The starting design was a nanobody that set all three of its CDR loops against an antibiotic biosynthesis monooxygenase from Sphingomonas, spanning a helix and a nearby stretch of loop and strand.

Target sequence: MDGARFLRIGGRFMPRHRGGQVMLIVTGAVIAAPDTVDTIVAEAARHVAQSRTERGCIAHAWHRDPDDPLRIVFLERWTDMAALRTHFAHPGSARFMTTMRGHAQAIEPIEIFEAMPVAP

Starting nanobody: EVQLLESGGGLVQAGDSLRLSCAASGRNIITYTMGWFRQAPGKEREFVAAIIILLEKTYYADSVKGRFTISRDNAKNTVYLQMNSLKPEDTAIYYCAAVNLADVGGVDKPSDYRYWGQGTQVTVSS

A model of the two together, with the target as the first chain:
Amino acid sequence: MDGARFLRIGGRFMPRHRGGQVMLIVTGAVIAAPDTVDTIVAEAARHVAQSRTERGCIAHAWHRDPDDPLRIVFLERWTDMAALRTHFAHPGSARFMTTMRGHAQAIEPIEIFEAMPVAP
Amino acid sequence: EVQLLESGGGLVQAGDSLRLSCAASGRNIITYTMGWFRQAPGKEREFVAAIIILLEKTYYADSVKGRFTISRDNAKNTVYLQMNSLKPEDTAIYYCAAVNLADVGGVDKPSDYRYWGQGTQVTVSS
Repeated sequence: MDGARFLRIGGRFMPRHRGGQVMLIVTGAVIAAPDTVDTIVAEAARHVAQSRTERGCIAHAWHRDPDDPLRIVFLERWTDMAALRTHFAHPGSARFMTTMRGHAQAIEPIEIFEAMPVAP
Repeated sequence: EVQLLESGGGLVQAGDSLRLSCAASGRNIITYTMGWFRQAPGKEREFVAAIIILLEKTYYADSVKGRFTISRDNAKNTVYLQMNSLKPEDTAIYYCAAVNLADVGGVDKPSDYRYWGQGTQVTVSS
């Protein structure tokens, strides 16, 4: 009812501040096969490099899981939903998804979280 | 892991409206494509409508364009199918379906979806 600006983080509502504006965190992972992991890593590197040039990309990274070298983990931070929608609509994102679908044994669900820096 | 629960079906007369709901639990639907399918007795499950939630992009079968509208309420983790100008040929069990953005190949085939509700009956009498 009230017009107070809140967001849901970890099951609770958090106040929204101008200096600590809400950002978006995106998580995902793919499970490669031994014979496809090099292809997946090459495309991950290309996709991350492209993503880092896009408006609103704060961070985009890929890493091998140290406990499962076939699991490739993605972590992203974006300024707002409009930037993230543009990113997912980008032809490079479509290429990335096509490559993962064609070479991964499994793809973990993509998740998006609203997040705010913790104030000092 | 997504669980889907449809509601809002019922018996109505031709020309009436109904709104179906599909409440999702387990995961936030923002990264999902959500679809509606229907199955009349003795027929194959057929595509009705879909929405790629993140992209706000909607798709409709030709037979329902202009009469049905798919929408969502992210706060309730729910999608809706508003069905207007209902006809007897709309009689079917309506199923909600979901697939994560990571797995999307297409939107208009049952094989495109990973999770399914149990369905809600819509009956439109003359």

In CDR2, L54 and L55 lay against the target's helical F88, while E56 formed a salt bridge with target R85. T31 in CDR1 and N100 in CDR3 hydrogen-bonded to the backbone of target I110, and the binder's R27 paired with target E111. Numbering runs sequentially along each chain, without an antibody scheme. All structures and outcomes here are computed predictions, plausible but untested by experiment.

Each variant was built on, and compared with, the best design so far, called the template.

## L54->I

With L54->I in CDR2, the nanobody was expected to bind about as well as before, so the template stayed. Isoleucine kept the backbone hydrogen bond to target R85 and the contact with F88, but traded packing against R85 and I112 for M81, apparently an even exchange.

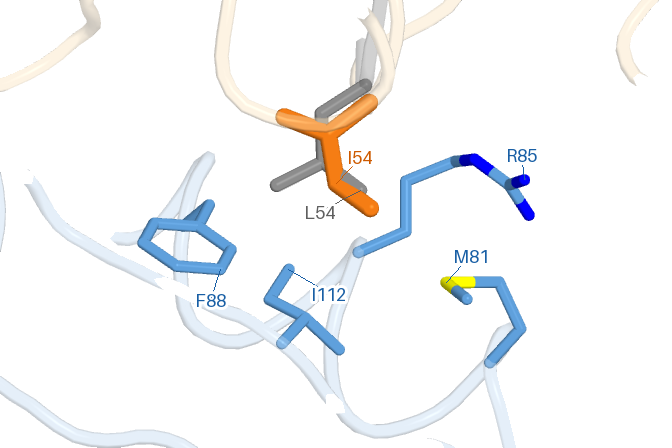
L54->I near target M81, R85, F88 and I112, with the old side chain gray, the new one orange and target residues blue. In every panel, a dashed line is a polar contact in that particular model; the text goes by what most predictions agree on, which may be fewer bonds.

## I30->N

The CDR1 replacement I30->N was expected to give a weaker binder. Isoleucine had rested against target I112, which asparagine only grazed. A polar amide was probably a poor partner for that hydrocarbon side chain.

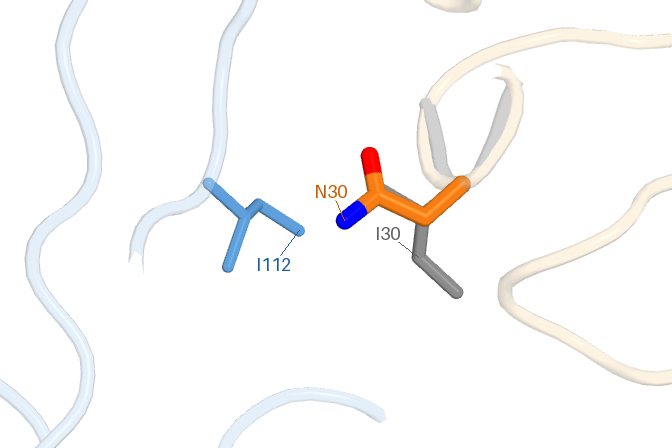
I30->N beside target I112.

## L101->F

The variant carrying L101->F in CDR3 was expected to be a stronger binder and became the template. Phenylalanine kept leucine's contact with target F88, and the backbones of binder F101 and A102 gained hydrogen bonds to target R101, though some packing against E111 and I107 was lost. The larger ring may have seated the loop better against the helices.

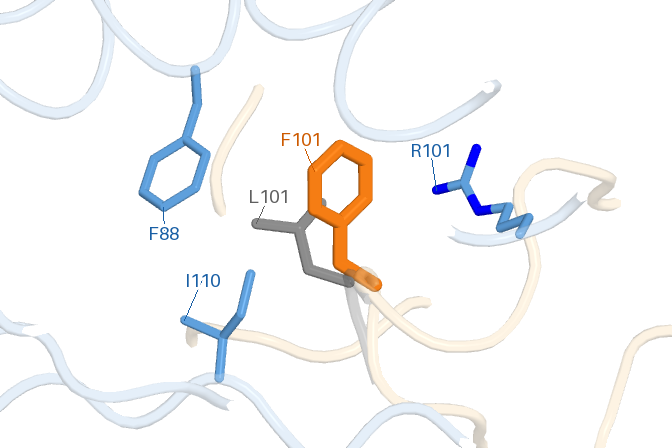
L101->F with target F88, R101 and I110.

## V104->L

A weaker binder was predicted for V104->L in CDR3. Valine had only skimmed target R101. Leucine's backbone hydrogen-bonded to it, but binder A102 lost its own bond to that arginine and L54 left target I112, losses that seem to have outweighed the gain.

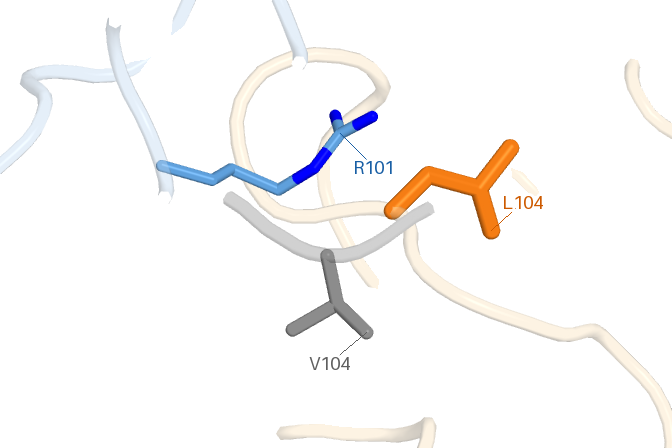
V104->L beside target R101.

## A102->S

A102->S, also in CDR3, was expected to make a much weaker binder. Serine still touched target I110 and reached I107, yet neither it nor binder F101 retained a backbone bond to target R101. The added hydroxyl may have suited those isoleucines poorly and unsettled the loop.

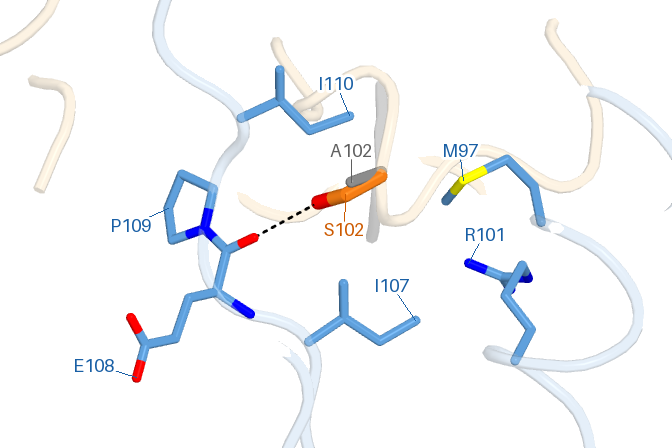
A102->S among target M97, R101, I107 and I110.

## R27->K and L55->N

Together, R27->K in CDR1 and L55->N in CDR2 were expected to yield a weaker binder. Lysine preserved the salt bridge to target E111. Asparagine gave up leucine's hold on target F88 and A89, and binder E56 lost its salt bridge to R85. That points toward position 55, although neither replacement was tried alone.

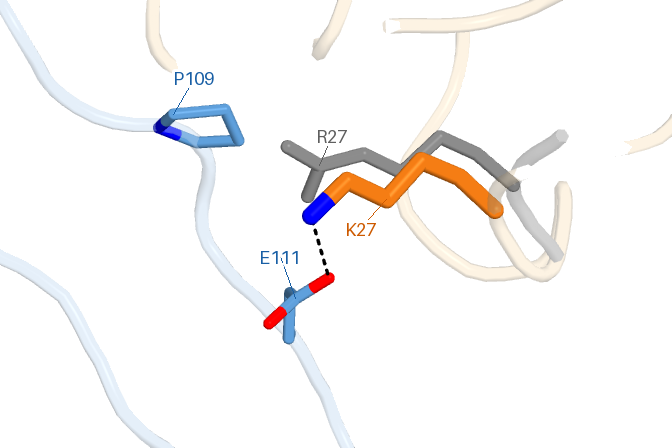
R27->K near target P109 and E111.

## F101->G

F101->G left the nanobody a much weaker binder in the prediction. Glycine lost both the packing against target F88 and the backbone bond to target R101. A side chain here probably helps hold the backbone in place as well as covering hydrophobic surface.

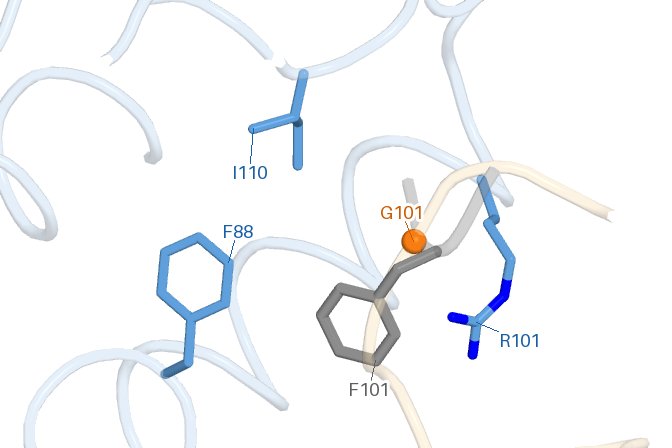
F101->G with target F88, R101 and I110.

## T31->M

The CDR1 variant T31->M was expected to be a far weaker binder. Threonine had fitted against target I110 and I112 while bonding to the I110 backbone. Methionine may be too long for that space, but the variant could not be placed reliably on the target, so contacts cannot confirm this.

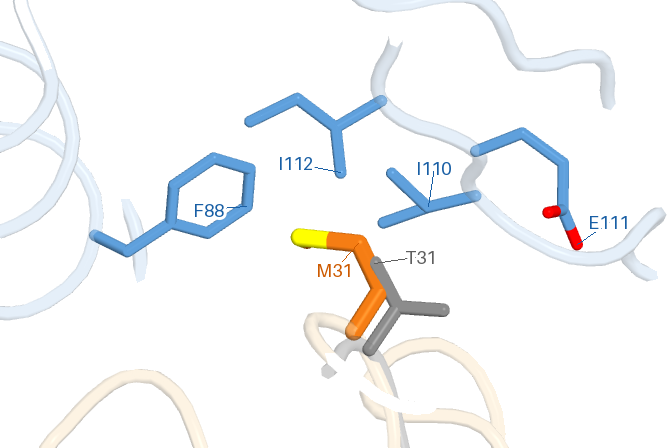
T31->M near target F88, I110, E111 and I112.

## N100->F

A much weaker binder was expected from N100->F in CDR3. The ring lay across target I107, P109 and I110, but asparagine's hydrogen bond to the I110 backbone disappeared, as did binder F101's bond to target R101. Extra hydrophobic contact apparently could not replace them.

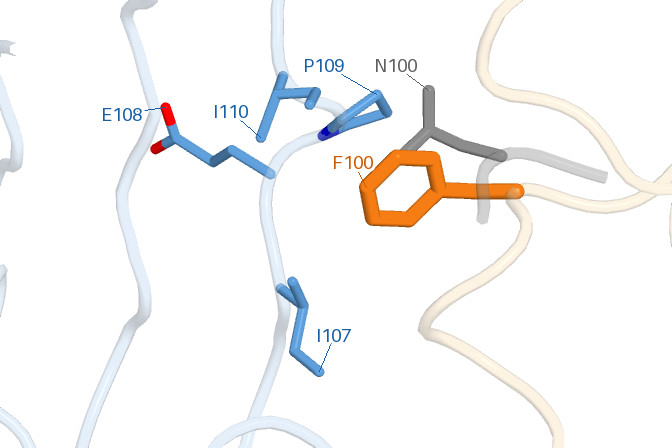
N100->F along target I107, E108, P109 and I110.

## Y32->R and E56->Y

Combining Y32->R in CDR1 with E56->Y in CDR2 was expected to produce a far weaker binder. Position 32 lost its faint contact with target P109. Y56 still lay against target R85, but offered a neutral hydrogen bond in place of a salt bridge. Losing the charge pair may have mattered, though the two effects cannot be separated.

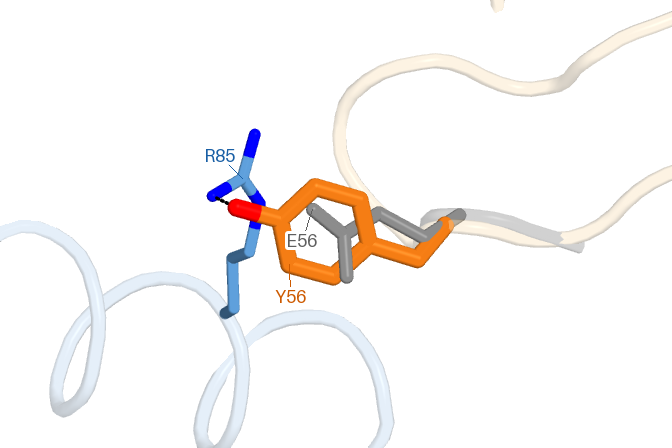
E56->Y beside target R85.

## T31->V and N100->K

With T31->V and N100->K, the nanobody was expected to be a much weaker binder. Both original side chains had hydrogen-bonded to the backbone of target I110. Replacing them together may have loosened that anchorage, but the variant's position was too uncertain to read new contacts from.

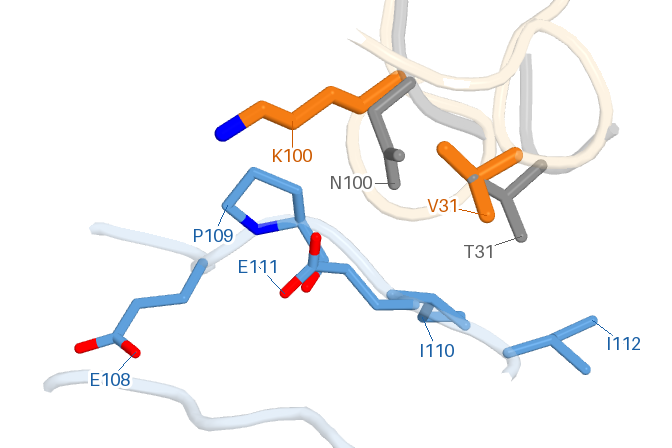
T31->V and N100->K laid onto the template's pose, near target E108, P109, I110, E111 and I112.

## D103->Q

D103->Q in CDR3 was expected to make a stronger binder, and it joined F101 in the template. Aspartate had merely brushed target R101, whereas glutamine settled against target I107 and hydrogen-bonded to its backbone. The longer, neutral side chain can donate a hydrogen bond as well as accept one, which probably suited this strand.

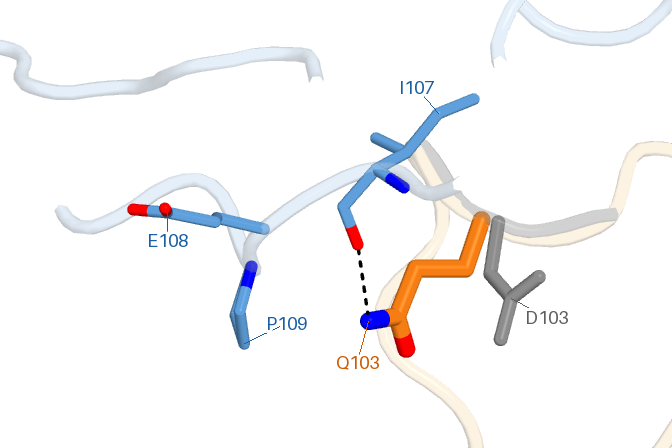
D103->Q with target I107, E108 and P109.

## L54->I and F101->Y

The variant pairing L54->I with F101->Y was expected to be a stronger binder, and both replacements were carried forward. I54 exchanged packing against target I112 for R85, and neighboring binder I53 gained a backbone bond to that arginine. Tyrosine kept the template's contacts with target F88, M97 and R101, but left I110. L54->I had made little difference on an earlier template, yet tyrosine was never tried alone, so the credit belongs to the pair.

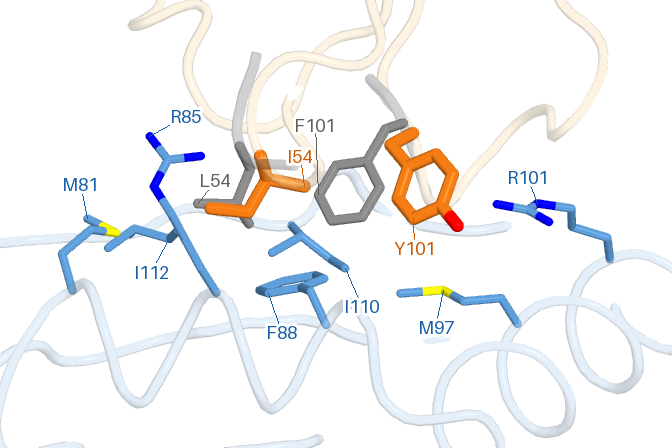
L54->I and F101->Y among target M81, R85, F88, M97, R101, I110 and I112.

## V104->I

After V104->I, the nanobody was expected to be a comparable binder, and the template kept valine. Both side chains made only glancing contact with target R101, suggesting that the extra carbon had little to engage.

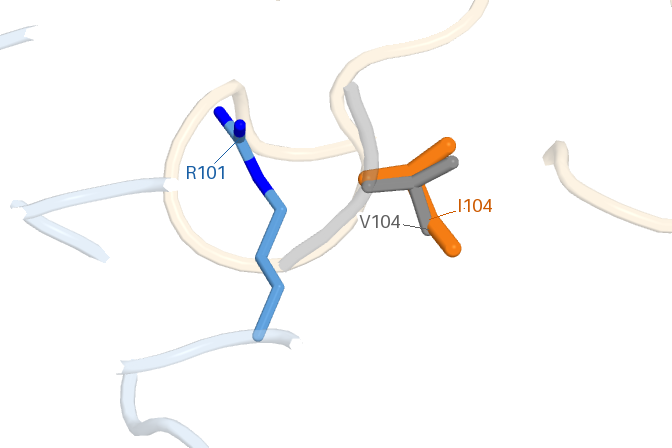
V104->I beside target R101.

## Y101->K

Y101->K was expected to result in a far weaker binder. Lysine still touched target M97, but lost F88 and the backbone bond to target R101. The nanobody shifted, also breaking binder I53's bond to target R85. A flexible, positive side chain was probably ill suited to a hydrophobic patch beside an arginine.

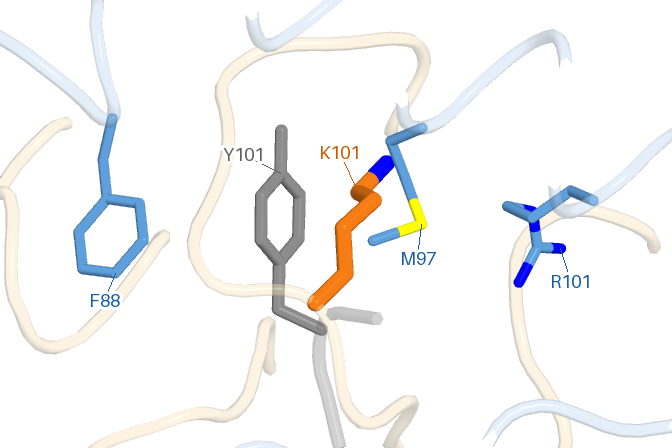
Y101->K with target F88, M97 and R101.

## I30->L and T31->G

Neither a stronger nor a weaker binder was expected from I30->L with T31->G, so the template stood. Glycine lost threonine's hydrogen bond to target I110, but L30 reached M81 while keeping I112. Binder I54 and N100 also gained packing against target L84 and I110, respectively. These gains may have compensated, and the T31 bond appeared dispensable in this setting.

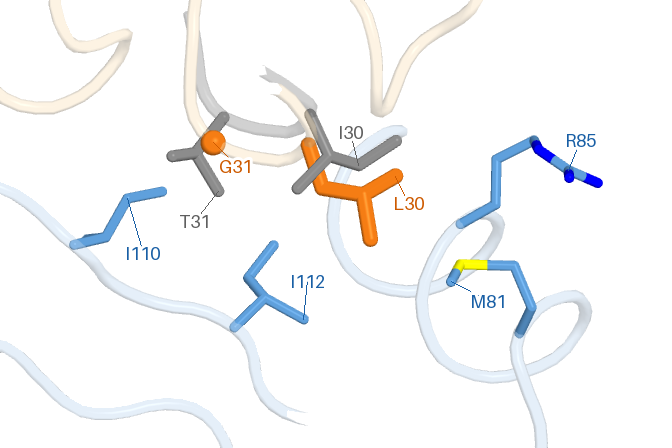
I30->L and T31->G near target M81, R85, I110 and I112.

## T31->V and L55->A

The variant with T31->V and L55->A was expected to be a weaker binder. Valine kept target I112 but lost its grip on I110, while alanine still reached F88 and A89. Despite new packing elsewhere, binder A102 lost its bond to target R101 and Q103 its packing against I107. Either replacement could have been responsible.

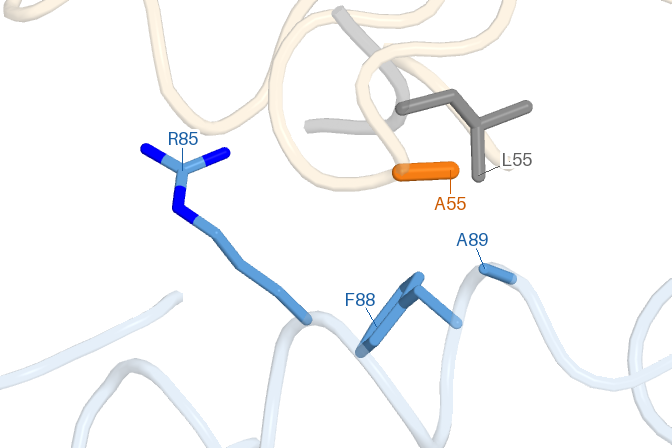
L55->A near target R85, F88 and A89.

## The resulting design

The best design overall carried L54->I, L101->Y and D103->Q. It was expected to be a much stronger binder than the starting nanobody, and its interface was modelled with confidence.

Final nanobody: EVQLLESGGGLVQAGDSLRLSCAASGRNIITYTMGWFRQAPGKEREFVAAIIIILEKTYYADSVKGRFTISRDNAKNTVYLQMNSLKPEDTAIYYCAAVNYAQVGGVDKPSDYRYWGQGTQVTVSS

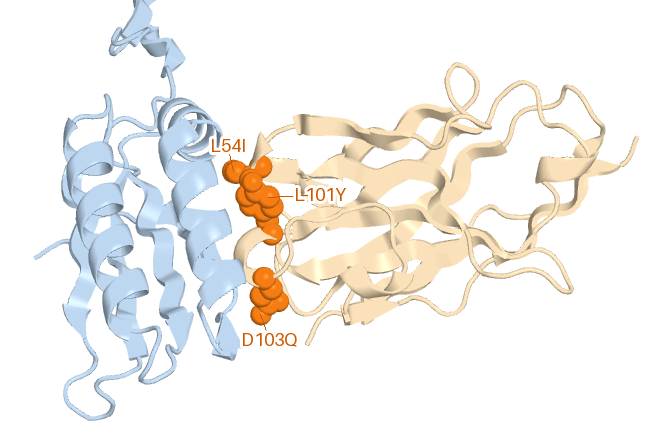
The whole final complex, with the target pale blue, the binder pale orange and side chains that differ from the start as orange spheres.

## What this target wants

On the helical side, the predictions favored an aromatic residue at binder position 101, against target F88 and M97, followed by a small alanine at 102, with both backbones bonding to target R101. They also favored aliphatic side chains at binder 54 and 55 around F88, and an acid at 56 facing R85, although the evidence for 55 and 56 came only from paired replacements.

Along the target's loop and strands, they favored amides that could bond to backbone: binder N100 to I110, and Q103 to I107. Binder position 30 did best with a hydrophobic side chain against I112, and either arginine or lysine at 27 could pair with E111. Position 31 suited threonine, or glycine when accompanied by L30.

The predictions argued against glycine or lysine at binder 101, serine at 102, asparagine at 30, methionine at 31, phenylalanine at 100 and leucine at 104. Several of these cost hydrogen bonds at nearby residues, so a replacement is best judged by what happens to the whole loop.